Engineer: The target is a CinA family protein from Corynebacterium.

Target sequence: MISREAVTAMVEGVCRLTGAEPAVAVSGSAGPHEQEGQPAGTVWIAVSVDHRVRSEKKHCDGEPEEVLVATEKRALEFLVEEMEREARQ

Starting nanobody, numbered sequentially: QVQLVESGGGLVQAGGSLRLSCAASGYTSSISYVGWFRQAPGKEREGVAAMNIDGSSILYADSVKGRFTISRDKGKNTVYLQMDSLKPEDTATYYCAALIRIGPGISRLQWGQGTQVTVSS

This is the structural model for those sequences.
């Protein structure tokens, strides 16, 4: 659940089911407990733009709510970065 | 499930201002971020501005910082893009987008249909 492979599969699945792009998927442990051997605050983010998927792992400090906000903020930033990168190609 | 409808686009002289609106309806409690993207003719869609639903996080593209301001009206589920000091390079179709939670740790972008902004010299 908390892995590069999982978030990649999630974003690919959403794109297949909805036909919508760009898309983003996030998966992680907001805490307070570790999950799947991952410390609290460990998140994976995947984005799909023009049928190309990129992913990254991030650690977010703070309470579960703060982790969720930080994760969503980074997910959107990552998506914007990827869209800008694709526009230059 | 969520519908986004943009309005406020139009033709404006360089140096002028426009205010775009994005009205959200449907299951709006699932929205975590709302933002604006744009696409100029022959170019890919690029991010312009976004904010989380409670207003604590706001993002701008470098090209619009200081000129554009994103804000929201809680009572109407409406997000605005105030565009000042407009330049011809701001000409594009502007799209509202929302980051929508669809499951545990899963979100997707929902798009509006777009509104045209044309900035003449």

Analyst: All structures and binding outcomes here are computed predictions, and none has been measured.

Engineer: Take Y33H/L59E/G105E. The binder's Tyr33 in CDR1 rests on the target's Glu72, Lys73 and Leu76, Leu59 in CDR2 meets Lys73 and Glu77, and Gly105 in CDR3 shares a backbone hydrogen bond with Val26. What happens?

Analyst: A large predicted loss, with no reliable pose. Glutamate at 59 might be repelled by the target's Glu77, but three contact residues change together, so the cause is open.

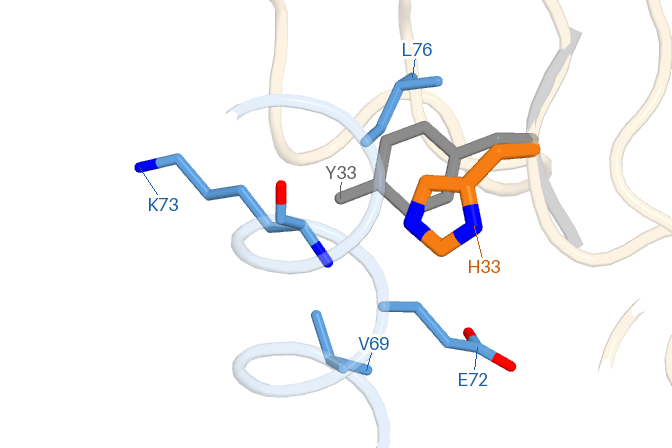
Y33H overlaid on the parent's pose near target Glu72, Lys73 and Leu76, with the old side chain gray, the new one orange and target residues blue. In every panel, a dashed line is a polar contact in that particular model; only those that persist from model to model count as bonds in the text.

Engineer: What about A50I/S107L/L109M? The binder's Ala50 in CDR2 grazes target Leu76. In CDR3, Ser107 brushes Val24 and Ala25, and Leu109 sits against Pro22 and Leu79.

Analyst: It ranks worse, and its placement is uncertain. The larger side chains at 50 and 107 may crowd the interface.

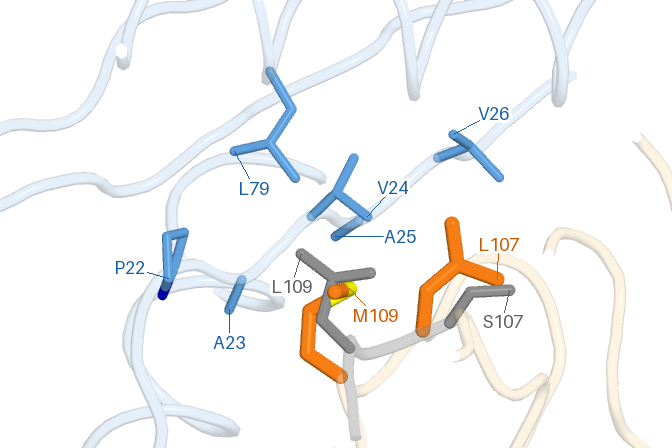
L109M and S107L overlaid on the parent's pose near target Pro22, Val24 and Leu79.

Engineer: And S32N/I58T? The binder's Ser32 in CDR1 touches target Glu72, while Ile58 in CDR2 has no stable partner.

Analyst: That is computed to be unfavorable. No dependable pose emerges, so contacts cannot explain why.

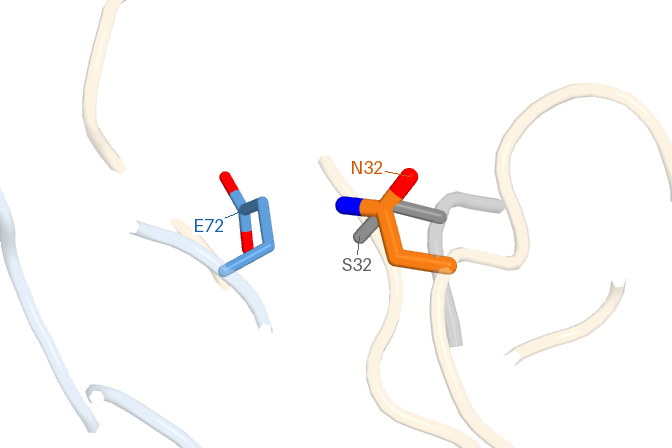
S32N beside target Glu72.

Engineer: How does Y33H/S57Y/L109Y fare? Besides the binder's Tyr33 and Leu109, it alters Ser57 in CDR2, which just reaches target Lys73.

Analyst: Far worse in the ranking, with the pose unresolved. Histidine offers less surface than tyrosine to cover target Leu76, which may contribute.

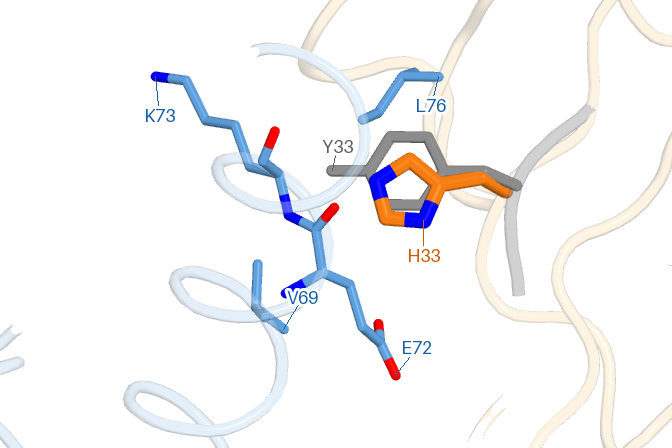
Y33H near target Glu72, Lys73 and Leu76.

Engineer: Y33L/S107N/L109S revisits the binder positions facing target Leu76, Val24 and Leu79, respectively. What is predicted?

Analyst: A large loss, again without a trustworthy pose. Small, polar serine seems a poor cover for the target's nonpolar Pro22 and Leu79, though its effect is not isolated.

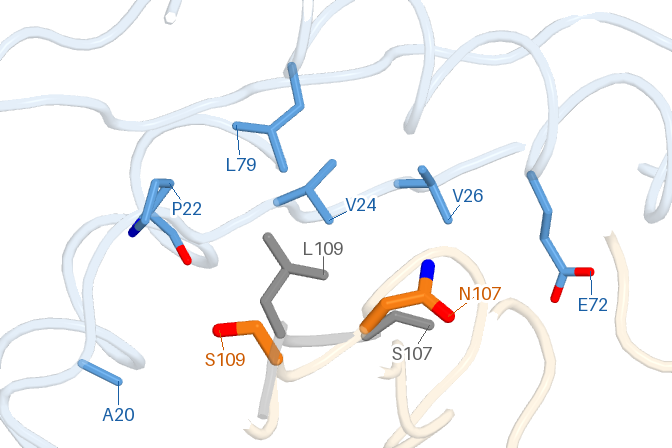
L109S and S107N overlaid on the parent's pose near target Pro22, Val24 and Leu79.

Engineer: Consider R101K/L109F. The binder's Arg101 in CDR3 forms a salt bridge with target Glu72, and Leu109 lies on Pro22 and Leu79.

Analyst: It is computed to be strongly unfavorable and cannot be placed reliably. The edits preserve charge and hydrophobicity, so reach or shape may matter. The starting design is still the parent sequence.

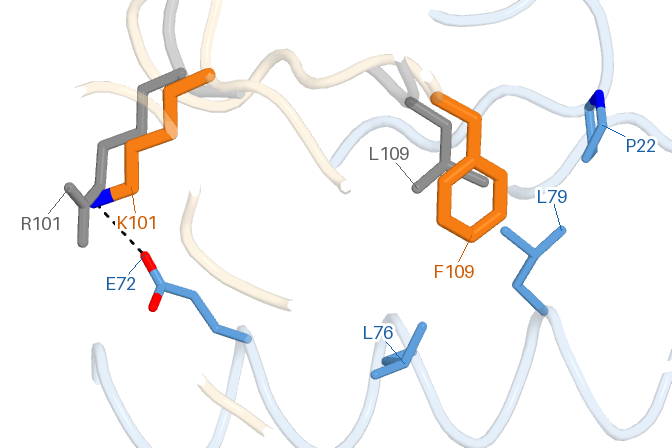
L109F and R101K near target Pro22, Glu72 and Leu79.

Engineer: What of I53S/S56T/I106V? The binder's Ile53 and Ser56 in CDR2 make no lasting contact, and Ile106 in CDR3 leans on target Met10.

Analyst: A large predicted gain, and this becomes the parent sequence. Val106 touches both Met10 and Val14 on a target helix, while Ser53 and Thr56 stay clear. Compact valine may seat the loop better on that nonpolar patch, but the CDR2 edits could help indirectly.

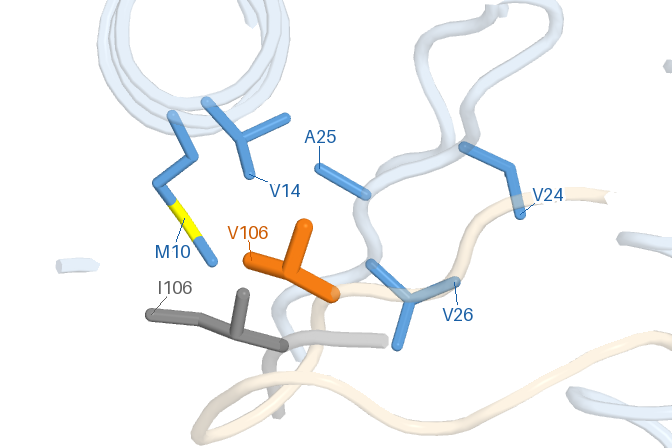
I106V near target Met10, Val14 and Val26.

Engineer: From there, L59F/V106L? The binder's Leu59 now contacts target Lys73, and Val106 covers Met10 and Val14.

Analyst: The variant ranks worse. Phe59 still meets Lys73, while Leu106 keeps Met10 but trades Val14 for Ser27. Leucine branches farther from the backbone than valine and may fit the patch less well.

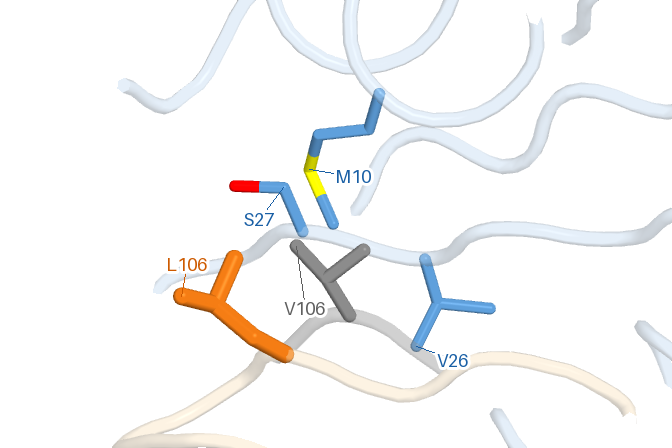
V106L near target Met10, Val26 and Ser27, with the parent overlaid on the variant's pose.

Engineer: Next is Y33L/R108Q. The binder's Tyr33 spans target Glu72, Lys73 and Leu76, and Arg108 in CDR3 lies along Ala20 and Ala23.

Analyst: The predicted loss is large. Leu33 lets go of Lys73, and Gln108 gives up Ala23 while hydrogen bonding to the backbone of Glu21. Elsewhere, the binder's Arg101 loses its salt bridge and Phe37 moves from target Met83 to Leu76. Other contacts appear, but the binder seems to settle into a less favorable position.

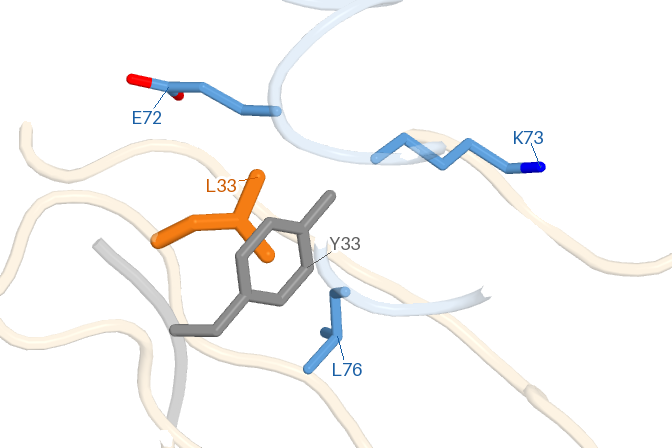
Y33L against target Glu72, Lys73 and Leu76.

Engineer: And S29F/G103L? Neither the binder's Ser29 in CDR1 nor its Gly103 in CDR3 consistently touches the target.

Analyst: This ranks better, and both edits join the parent sequence. Phe29 stays off the target and Leu103 only grazes Val14, so contacts explain little. Replacing a flexible glycine might steady CDR3.

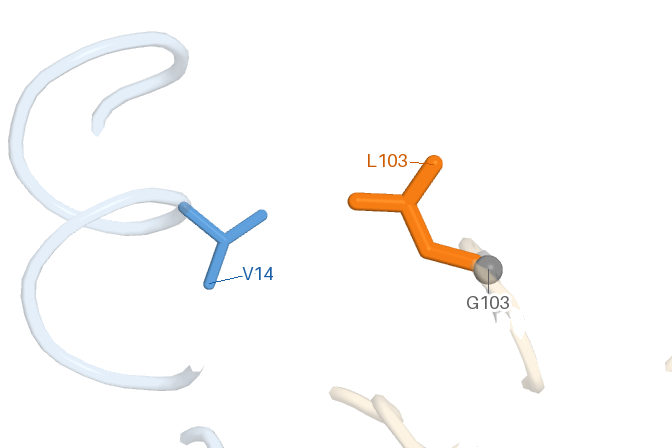
G103L near target Val14.

Engineer: What does I102M/G105Y do? In the binder's CDR3, Ile102 rests on target Val14, and Gly105 bonds to the backbone of Val26.

Analyst: It is computed to be highly unfavorable. Met102 leaves Val14, and the binder's Leu99 comes off Leu76. Tyr105 abandons Val26 for Gly28, Ala30 and Leu68, with a hydrogen bond to the backbone of Pro64. The ring probably displaces the loop from the target's strand.

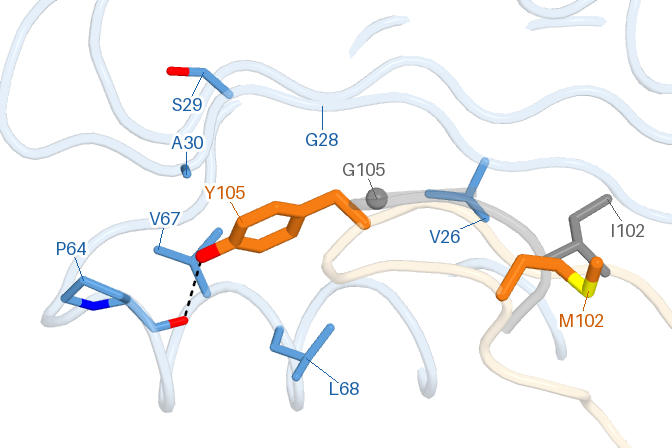
G105Y and I102M near target Val26, Gly28 and Leu68, with the parent overlaid on the variant's pose.

Engineer: How about P104L/G105W? The binder's Pro104 lightly touches target Met10, next to Gly105's bond with Val26.

Analyst: Another large predicted loss. Leu104 has no stable partner, and Trp105 lies on Gly28, Ser29, Val67 and Leu68 without the Val26 bond. As with tyrosine, added packing apparently cannot replace backbone pairing, though removing proline may also loosen the loop.

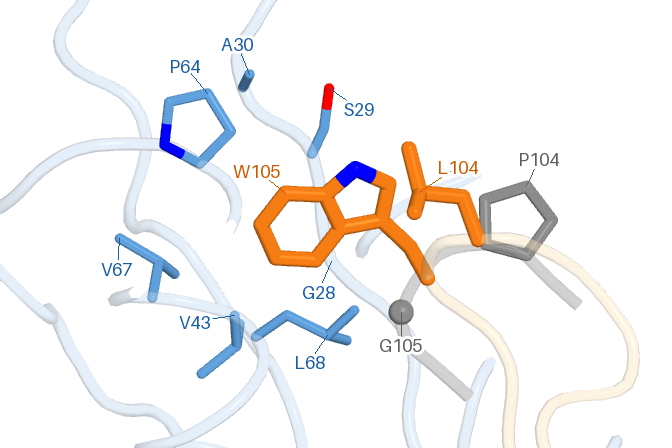
G105W and P104L near target Gly28, Val67 and Leu68, with the parent overlaid on the variant's pose.

Engineer: Now L99V/R101I/G105K, where the binder's Leu99, Arg101 and Gly105 engage target Leu76, Glu72 and Val26, respectively?

Analyst: It ranks far worse and yields no credible pose. Isoleucine cannot form a salt bridge, and position 105 may need glycine's small size or backbone freedom. Either could contribute, as could the shorter valine.

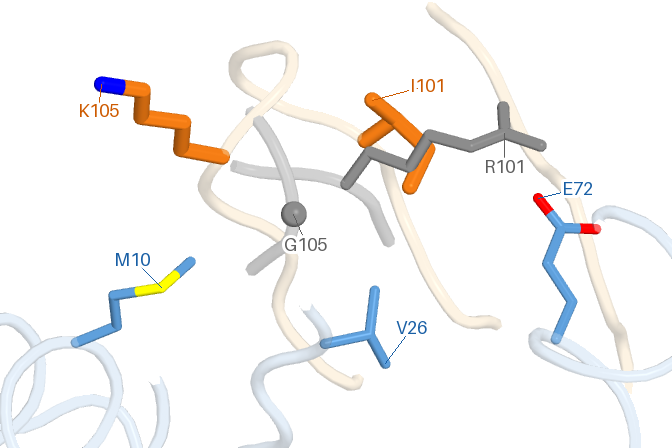
G105K and R101I overlaid on the parent's pose near target Met10, Val26 and Glu72.

Engineer: What comes of R101S/L103G/V106I? The binder's Arg101 pairs with target Glu72, Leu103 skims Val14, and Val106 contacts Met10 and Val14.

Analyst: The predicted loss is substantial. Ser101 and Gly103 have no steady contacts, while Ile106 retains both partners. The missing salt bridge is a likely cause, although the other edits also undo parts of earlier gains.

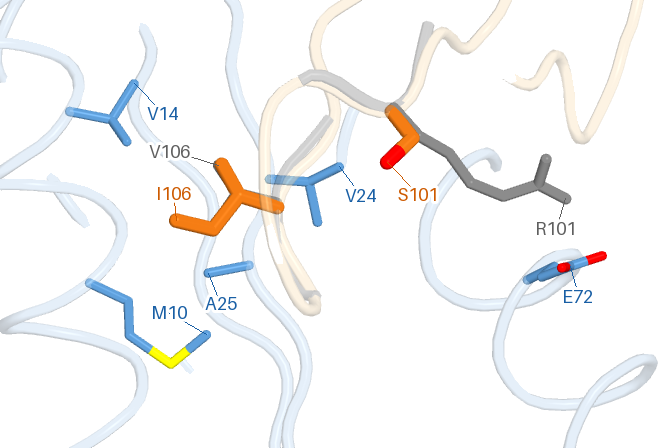
V106I and R101S near target Met10, Val14 and Glu72.

Engineer: And S30G/D54G/S107A? The binder's Ser30 in CDR1 and Asp54 in CDR2 lack regular contacts, while Ser107 now has a backbone hydrogen bond with target Val24.

Analyst: The ranking is essentially unchanged, so the parent sequence stays. Both glycines remain off the target, and the binder's Leu109 loses Leu79. Ala107 keeps the Val24 bond, which needs no side-chain hydroxyl.

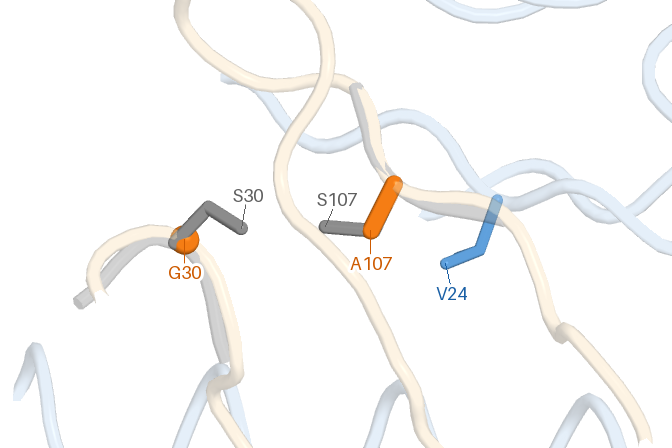
S107A and S30G, with target Val24.

Engineer: Take A50F/V106Y. The binder's Ala50 hardly reaches target Leu76, and Val106 sits on Met10 and Val14. How does it compare?

Analyst: It is computed to be much less favorable. Phe50 contacts Leu76 and Val80, Tyr106 keeps both partners, and the binder's Trp111 gains Pro22. However, the binder's Ile102 loses Val14, suggesting that the added bulk disturbs the fit of CDR3.

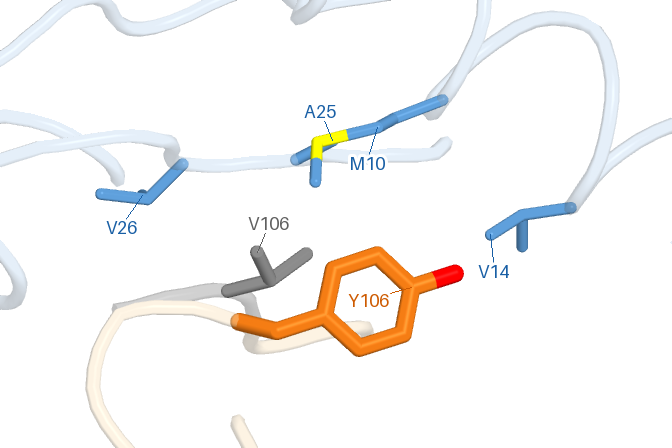
V106Y near target Met10, Val14 and Val26, with the parent overlaid on the variant's pose.

Engineer: What about S57D/R101H? The binder's Ser57 is at the edge of target Lys73, and Arg101 bridges to Glu72.

Analyst: It ranks much worse. Asp57 forms a salt bridge with Lys73, but His101, shorter and mostly uncharged, scarcely reaches Glu72. The new ion pair apparently does not compensate for the old one.

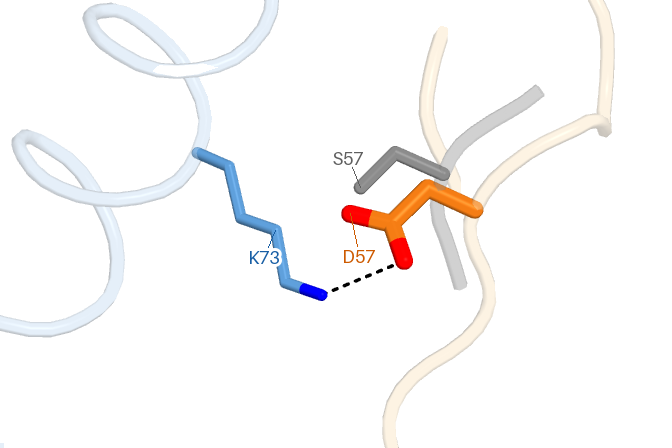
S57D beside target Lys73.

Engineer: Which design is best overall, then?

Analyst: The one carrying S29F/I53S/S56T/G103L/I106V. It ranks far better than the start and has a confidently predicted interface.

Final sequence: QVQLVESGGGLVQAGGSLRLSCAASGYTFSISYVGWFRQAPGKEREGVAAMNSDGTSILYADSVKGRFTISRDKGKNTVYLQMDSLKPEDTATYYCAALIRILPGVSRLQWGQGTQVTVSS

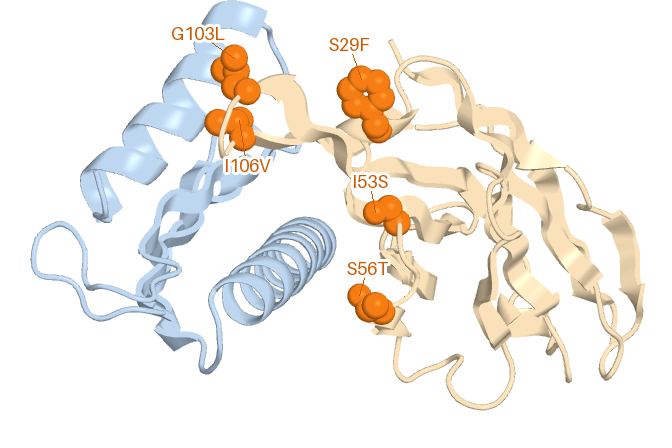
The final complex, with the target pale blue, the binder pale orange and side chains that differ from the start as orange spheres.

Engineer: What does this target want from a binder?

Analyst: The predictions favor a CDR3 that runs along the target's strand and neighboring loop, with binder Gly105, Ser107 and Leu109 making backbone hydrogen bonds to Val26, Val24 and Pro22. They favor glycine at 105 and a small residue at 107, where alanine is tolerated.

Aliphatic side chains cover the nonpolar surface nearby: binder Ile102 on target Val14, compact Val106 on Met10 and Val14, Leu99 on Leu76, and Leu109 on Pro22, Leu79 and Met83. The binder's Arg108 lies along Ala20 and Ala23.

On the helix carrying target Glu72, the predictions favor arginine at binder position 101 for the salt bridge and tyrosine at 33 across Glu72, Lys73 and Leu76. The binder's framework extends this contact, with Phe37 on Val80 and Met83, and Trp111 on Met83.

They argue against replacing binder Tyr33, Arg101, Gly105 or Leu109, and against bulk at 50 or 106. Since every variant combines edits, these preferences are inferred from patterns, and new contacts are no guarantee of a predicted gain when established ones are lost.